# Designing an antibody Fv against L antigen family member 3

The target is L antigen family member 3: MATGGDSNLEAGKLEFSLDVPFPSSHEALIALRSLSPDQEPRRGGISKQLSVSGSTLSVRWSADEARILRVSVSSFLDHLSLVIETMEMFGPSLLCDAAQVC

The starting Fv, with heavy (HC) and light (LC) chains each numbered sequentially: VH: EVQLVESGGGLVQPGGSLRLSCAASGFDFSLSSMNWVRQAPGKGLEWVGEIRMDVINYTTHYAESVKGRFTISRDDSKNSLYLQMNSLKTEDTAVYYCARFIDPWYIIIDENSEIQPWGQGTTVTVSS VL: DIVMTQTPLSLSVTPGQPASISCKSSQSLLGFSGQPGLNWVLQKPGQSPQRLIYEASKRDSGVPDRFSGSGSGTDFTLKISRVEAEDVGVYYCMQNYDPPTFGQGTKLEIK

Structure prediction before any mutation:
Amino acid sequence: MATGGDSNLEAGKLEFSLDVPFPSSHEALIALRSLSPDQEPRRGGISKQLSVSGSTLSVRWSADEARILRVSVSSFLDHLSLVIETMEMFGPSLLCDAAQVC
Amino acid sequence: EVQLVESGGGLVQPGGSLRLSCAASGFDFSLSSMNWVRQAPGKGLEWVGEIRMDVINYTTHYAESVKGRFTISRDDSKNSLYLQMNSLKTEDTAVYYCARFIDPWYIIIDENSEIQPWGQGTTVTVSS
Amino acid sequence: DIVMTQTPLSLSVTPGQPASISCKSSQSLLGFSGQPGLNWVLQKPGQSPQRLIYEASKRDSGVPDRFSGSGSGTDFTLKISRVEAEDVGVYYCMQNYDPPTFGQGTKLEIK
């Protein structure tokens, strides 16, 4: 089985993680809500967990195949870029109102 | 230091209503998913329902056995969790615990993030 | 819902001897980074439940090292290497994915 950027203790699973710093814990929590899926991911050979510690958003993936992992990571990075641009152009308040995180 | 204290239990007739409260302290209540778990006399633990934290819109979920009859709410300004029980049945007789469970999908890490306290329980008896 | 099935439901053990409790889930509990969302909870006589093990194998603070958890996927085990009198009570496995559910409980008694 292929290995990703992280060691996988169980055979056949690929793992990847990303830590995204924000200027404040408030902005990290707004990002968490804005980047959360409508449904918790359990299926399709991929899972993704979002967490906030202080002002850092952390994302952890576990996937059966490298192709699935790459697609999920790329999709997340596209959404992350939009969230960051929205916060920079319009301030976090816009996402806060829409996400109901205040 | 970390505490959950349930209250509001009592004797009620079938078809009646009762409201339970849970006072929390020693952890950041507003960043916590909160749960009600019950235990009928001589029986095991049964999950009743949950209310998730503010950041994911206080979403609620209920066990099928109570859906439509029980409502969970919270007041983060008072560090309080509530269970409104309506249309009570004799099979609802139990000790009711409030508990903090870590949300498996949206983890907020603070100094007490791994602690999953349970309260002491409050007894609800539904009988004629 | 995810059904949690414990075996045995009752266990009588001579002090100093090992004990083992099995928990099977109706669906895989594989979590992130290989950390299954499987907990072991102990309710001692007359007390509230308390968590012993989280993520299948991690002991809570203050839990003696004679308690160990293992397993992944759908099969999980709690082991007590040397049972002591203070270990009596009912042990529950519990998953907290969606929605939380408990096993039936395993009553541990001392012979």
């Amino acid at each position: 089985m292929a290995t990703g950027g992280d060691s996988n203790l169980e055979a056949g699973k690929l793992e990847f993680s990303l830590d995204v710093p924000f200027p404040s814990s408030h902005e990290a929590l707004i990002a968490l809500r804005s980047l959360s899926p409508d449904q918790e991911p359990r299926r399709g050979g991929i899972s993704k967990q979002l967490s906030v510690s202080g002002s850092t958003l952390s994302v952890r993936w576990s996937a059966d195949e490298a192709r699935i992992l790459r697609v999920s990571v790329s999709s997340f990075l596209d959404h992350l870029s939009l969230v960051i641009e929205t916060m920079e152009m319009f301030g976090p308040s816009l996402l806060c109102d829409a996400a109901q995180v205040c | 230091e970390v505490q959950l204290v349930e209250s509001g239990g009592g004797l009620v007739q079938p078809g009646g209503s009762l409201r339970l409260s849970c006072a929390a302290s020693g952890f950041d209540f507003s960043l916590s998913s909160m749960n009600w778990v019950r235990q009928a006399p001589g029986k095991g633990l049964e999950w009743v329902g949950e209310i998730r934290m503010d950041v994911i819109n206080y979403t609620t979920h209920y066990a099928e056995s109570v859906k439509g009859r029980f409502t969970i709410s919270r007041d983060d300004s008072k560090n309080s969790l509530y269970l409104q029980m309506n249309s009570l049945k004799t099979e609802d007789t139990a000790v009711y615990y409030c508990a903090r469970f870590i949300d498996p999908w949206y983890i907020i890490i603070d100094e007490n993030s791994e602690i999953q306290p349970w309260g002491q329980g409050t007894t609800v008896t539904v009988s004629s | 819902d995810i059904v949690m099935t414990q075996t045995p439901l009752s266990l009588s053990v001579t002090p100093g001897q090992p004990a083992s409790i099995s928990c099977k889930s109706s669906q895989s509990l594989l979590g992130f980074s290989g950390q299954p969302g499987l907990n072991w909870v102990l309710q001692k006589p007359g007390q509230s439940p308390q968590r012993l093990i989280y993520e299948a194998s991690k002991r809570d603070s203050g839990v003696p090292d004679r308690f160990s958890g293992s397993g992944s996927g759908t099969d999980f085990t709690l082991k007590i290497s040397r049972v002591e009198a203070e270990d009596v009570g009912v042990y529950y496995c519990m998953q907290n994915y969606d929605p939380p559910t408990f096993g039936q409980g395993t009553k541990l008694e001392i012979k």

None of these binders has been made or assayed, so every structure and binding effect is a prediction.

## LC G34D

LC G34D yields a binder predicted to grip the target more firmly than the starting design. The glycine, in CDR-L1, only grazes target E10 and E15. Aspartate forms a salt bridge with target R60, and nearby LC G31 gains a backbone hydrogen bond to target S62. Pairing opposite charges probably explains the gain, and the substitution is carried forward.

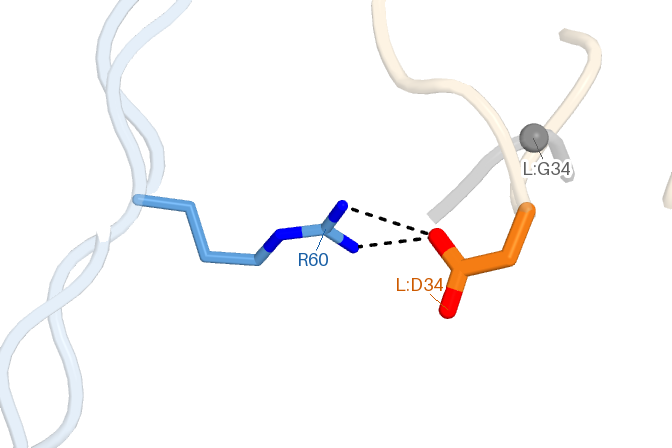
LC G34D beside target R60, with the old binder laid onto the new pose (old residue gray, new side chain orange, target blue). Here and below, any dashes link polar atoms that lie close in one sampled model; some don't hold up in repeat predictions, and the text doesn't count them.

## LC P99L

The binder with LC P99L should bind far less avidly than the best design so far. This CDR-L3 proline has no stable contact with the target, yet the mutant cannot be placed reliably on it. The contacts do not explain the loss, and leucine is not kept.

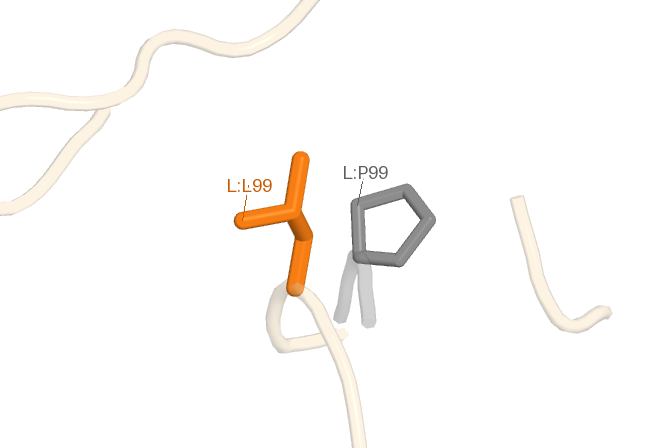
LC P99L, with no target residue near enough to draw.

## HC P104H

With HC P104H, the complex is expected to form less readily. Either residue at this CDR-H3 position makes a backbone hydrogen bond to target Q49. Elsewhere, HC R52 gains a salt bridge with target E40 and HC Y106 settles against target P41, while HC V55 loses its packing against target L32. That lost hydrophobic contact, or the lost stiffness of proline, may outweigh the additions. Proline stays.

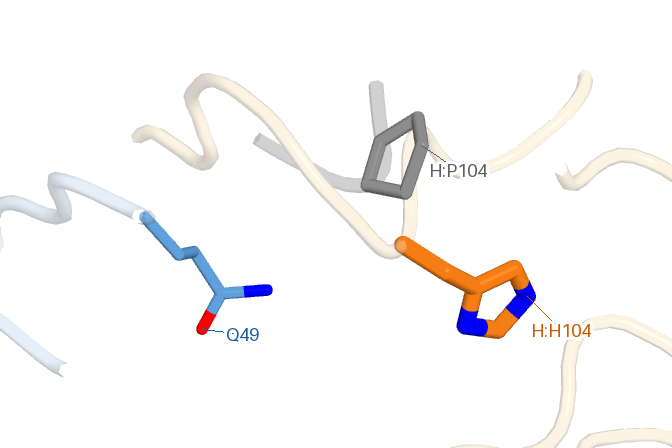
HC P104H beside target Q49.

## HC I108Y

HC I108Y gives a much weaker predicted grip than the best design so far. The CDR-H3 isoleucine nestles against L29 and L32 on a target helix, a good match of aliphatic side chains. With tyrosine, no convincing complex emerges. Its long ring and polar hydroxyl may fit this patch poorly, and the mutant is dropped.

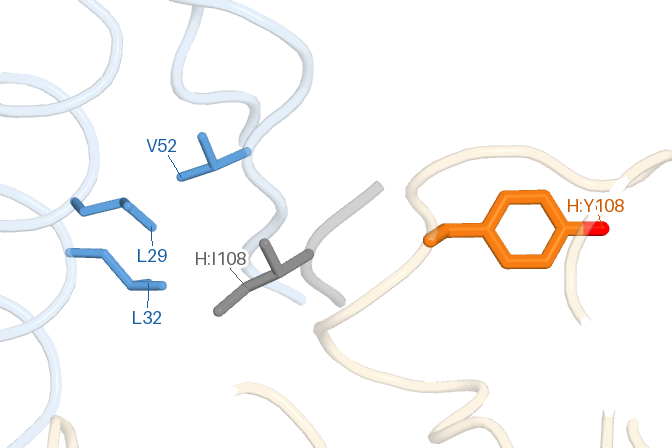
HC I108Y laid onto the earlier pose, with target L29, L32 and V52.

## HC I108W

The HC I108W mutant should bind far less avidly than the best design so far. The packing against target L29 and L32 gives way to an uncertain binding mode. Tryptophan has no hydroxyl, so bulk and flat shape are the likelier problem with both aromatics. Isoleucine is retained.

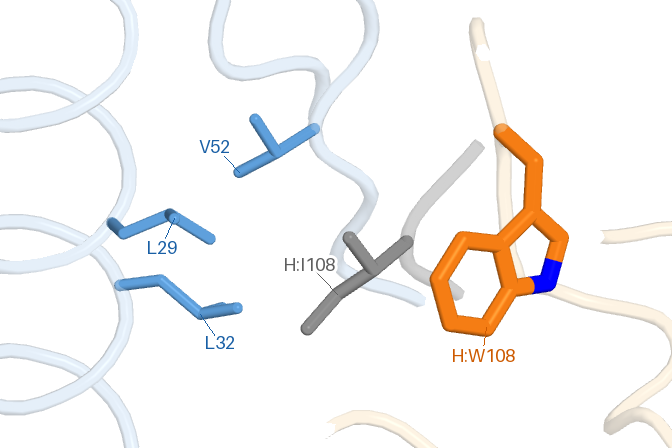
HC I108W laid onto the earlier pose, beside target L29, L32 and V52.

## LC F32H

If the binder undergoes LC F32H, its complex is predicted to form much less readily. The CDR-L1 phenylalanine lies across target strand residues Q49, R60, W61 and S62, whereas the mutant has no dependable placement. Even polar residues offer carbon surfaces for packing, and the smaller, more polar histidine probably covers them less well. Phenylalanine stays.

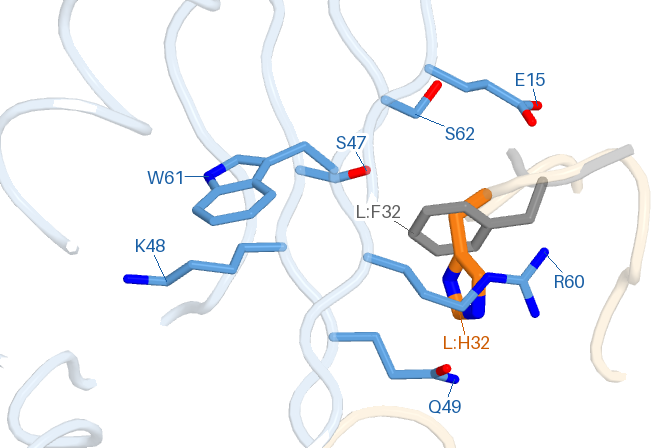
LC F32H among target E15, S47 to Q49, and R60 to S62.

## HC I108W, LC S28W and LC D34Q

Together, HC I108W, LC S28W and LC D34Q yield a binder modelled to hold the target far less firmly. Beforehand, HC I108 rests against target L29 and L32, LC D34 pairs with target R60, and LC S28 in CDR-L1 has no consistent partner. The mutant's contacts cannot be assigned. HC I108W is damaging alone and could suffice, so the costs of the second tryptophan and the lost charge are unknown. None is kept.

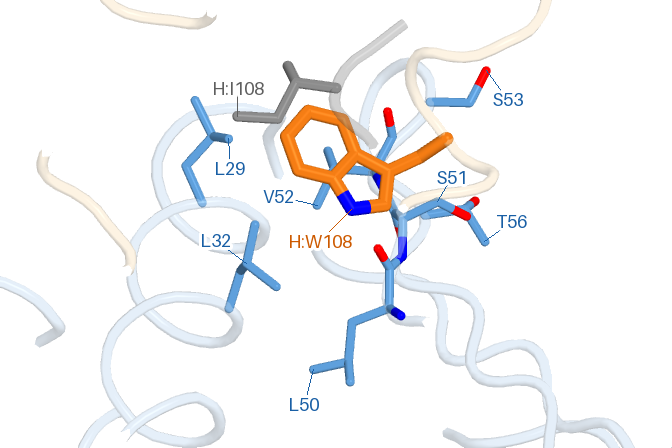
HC I108W in the triple mutant, laid onto the earlier pose, with target residues including L29, L32 and V52.

## HC D54E, HC I107T and LC L30Q

The binder with HC D54E, HC I107T and LC L30Q should bind much less avidly. In CDR-H2, HC D54 holds target R33 through a salt bridge and a backbone hydrogen bond. HC I107 pairs its backbone with target L50 and V52 and leans on target Q49 and S51, while LC L30 in CDR-L1 just brushes target E10.

The mutant has no trustworthy bound structure and is discarded. The longer glutamate may misplace the charge, or threonine may weaken the packing, but the effects cannot be separated.

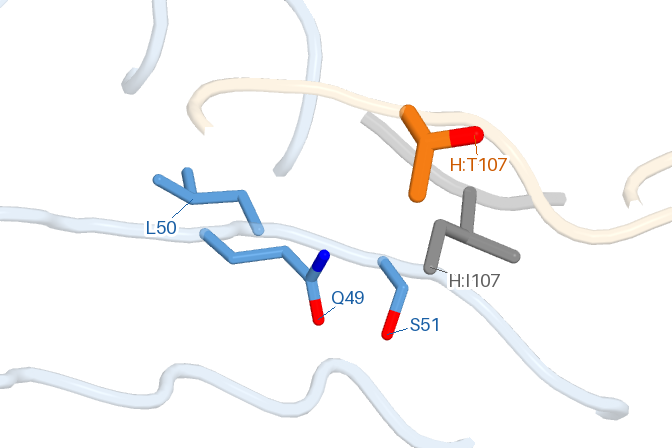
HC I107T beside target Q49, L50 and S51.

## LC F32Q

With LC F32Q, the complex is expected to form far less readily. The ring covering target Q49, R60, W61 and S62 is gone, and no clear docking arrangement remains. Taken with histidine, the flexible, polar glutamine suggests that this surface prefers a broad nonpolar partner. Phenylalanine is retained.

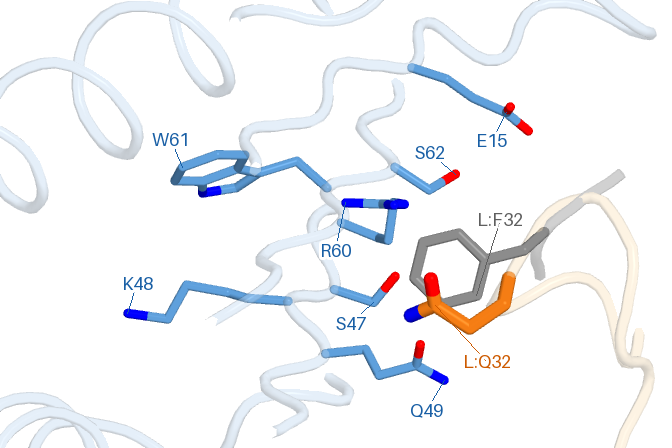
LC F32Q among target E15, S47 to Q49, and R60 to S62.

## HC D54Q, HC I108W and LC Q35D

Combining HC D54Q, HC I108W and LC Q35D greatly loosens the predicted grip. These substitutions remove the charge facing target R33, add bulk beside target L29 and L32, and replace a CDR-L1 amide that hydrogen-bonds to target Q49. The resulting complex is too uncertain to interpret. Since HC I108W is harmful by itself, little can be learned about its companions, and all three are dropped.

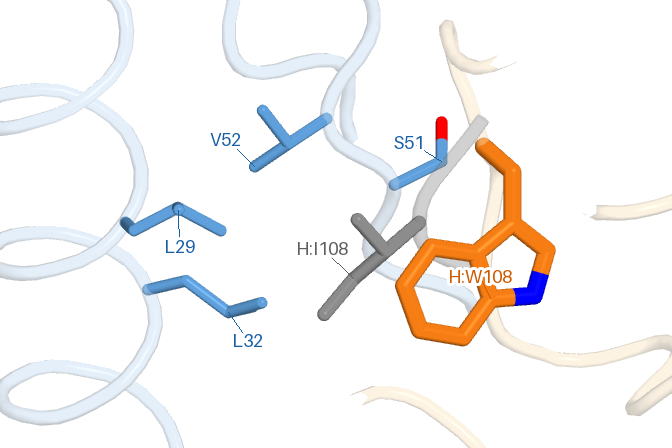
HC I108W in this combination, laid onto the earlier pose, with target L29, L32, S51 and V52.

## LC S33Y

The LC S33Y mutant should bind less avidly than the best design so far. The CDR-L1 serine makes a backbone hydrogen bond to target E15, which tyrosine merely skims. LC F32 gains packing against target E15, but LC G31 loses its bond to target S62. The larger side chain may shift the loop out of hydrogen-bonding position. Serine stays.

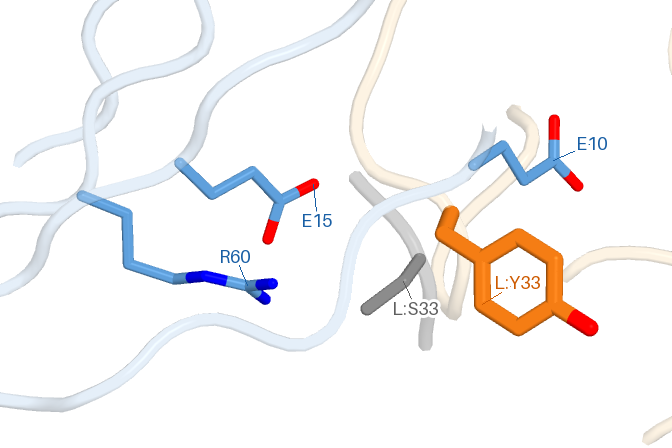
LC S33Y near target E10, E15 and R60.

## LC G31I

If the binder undergoes LC G31I, its complex is predicted to form much more readily. This CDR-L1 position trades its backbone hydrogen bond to target S62 for glancing contact with target Q49 and S62, and LC F32 gains packing against target E15. Those contacts hardly explain so large a gain, especially as the same packing appears with LC S33Y. Replacing flexible glycine with a beta-branched residue may steady the loop. This mutant becomes the best design so far.

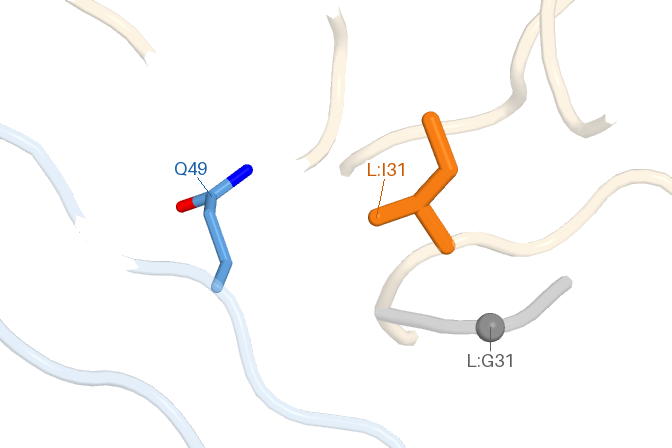
LC G31I beside target Q49.

## HC I56L, HC I109V and LC P99D

HC I56L, HC I109V and LC P99D yield a binder expected to grip more firmly than the best design so far. At HC 56 in CDR-H2, either residue only grazes target S36. At HC 109 in CDR-H3, valine preserves the backbone pairing with target V52 and the packing against target S53. LC P99 lightly touches target R42, whereas aspartate has no lasting contact.

The contacts reveal no cause, and no single substitution can take the credit. Proline is evidently dispensable at LC 99 in this setting, despite the leucine result. All three are carried forward.

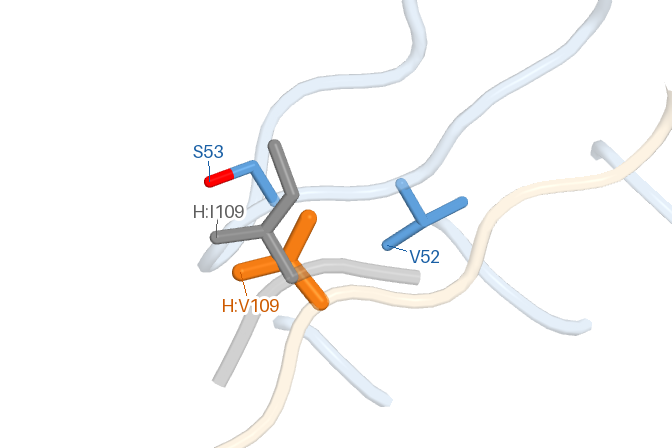
HC I109V beside target V52 and S53.

## HC Y106M

The binder with HC Y106M should bind far less avidly. The tyrosine sits against target L50, within the stretch of CDR-H3 that pairs with the target strand. With methionine, the binder finds no well-defined position. A flexible side chain may be unable to brace this stretch as a rigid ring does. Tyrosine is kept.

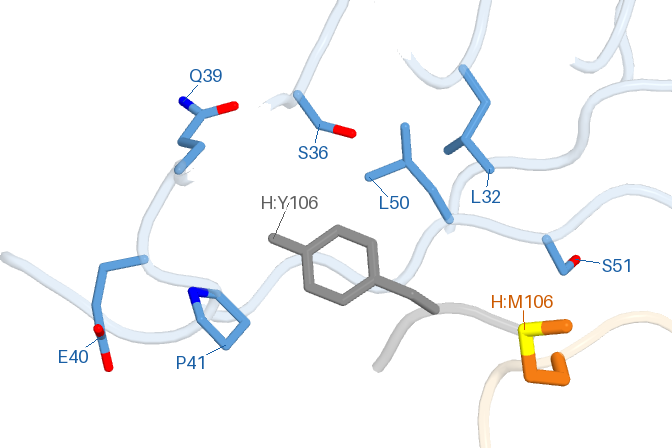
HC Y106M laid onto the earlier pose, with target residues including L32, S36, E40 and L50.

## HC D54E, HC I108V and HC V109I

With HC D54E, HC I108V and HC V109I, the complex is predicted to form far less readily. At HC 54, the salt bridge and backbone hydrogen bond to target R33 give way to packing against target V101. The shorter HC V108 still reaches target L29 but loses target V52. Restoring HC I109 leaves the contacts with target V52 and S53 intact. The losses at HC 54 and HC 108 are plausible causes, though neither is isolated, and the mutant is set aside.

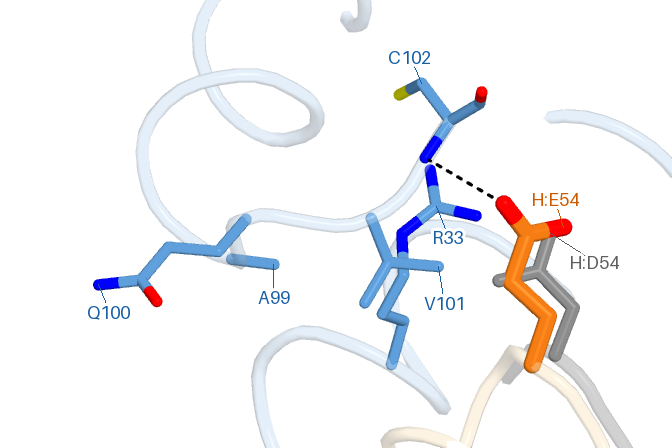
HC D54E with target R33 and A99 to C102.

## The final design

The best design overall carries HC I56L, HC I109V, LC G31I, LC G34D and LC P99D, and is predicted to bind far more strongly than the start.

Its sequence is: VH: EVQLVESGGGLVQPGGSLRLSCAASGFDFSLSSMNWVRQAPGKGLEWVGEIRMDVLNYTTHYAESVKGRFTISRDDSKNSLYLQMNSLKTEDTAVYYCARFIDPWYIIVDENSEIQPWGQGTTVTVSS VL: DIVMTQTPLSLSVTPGQPASISCKSSQSLLIFSDQPGLNWVLQKPGQSPQRLIYEASKRDSGVPDRFSGSGSGTDFTLKISRVEAEDVGVYYCMQNYDDPTFGQGTKLEIK

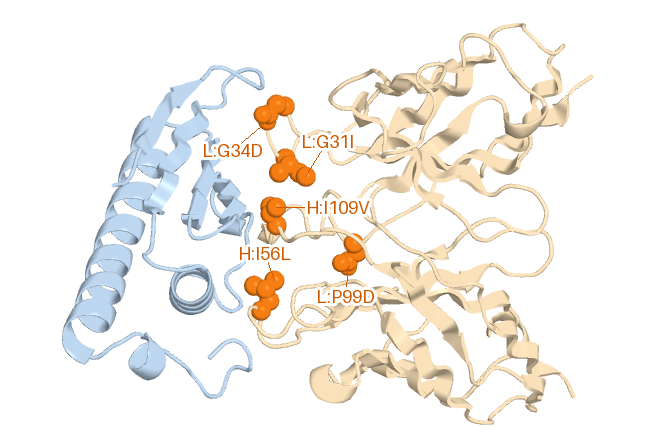
The final complex, with the target pale blue, the binder pale orange and side chains that differ from the start as orange spheres.

## What this target wants from a binder

The predictions favor a CDR-H3 that pairs with the target strand at L50 and V52, through the backbones of HC W105, HC I107 and HC V109. Between them, they prefer an aromatic ring at HC 106 and a branched aliphatic isoleucine at HC 108, facing target L29 and V52.

In CDR-L1, they favor a nonpolar ring at LC 32, flanked by isoleucine at LC 31 and a small serine at LC 33. Aspartates meet the target's arginines: LC D34 pairs with R60, HC D54 with R33 and LC D98 with R42, although only the first is supported by a single substitution.

The predictions argue against aromatics at HC 108, methionine at HC 106, histidine in place of HC P104, polar residues at LC 32, tyrosine at LC 33 and leucine at LC 99. Replacing HC D54 also looks risky, but that evidence comes only from combined substitutions.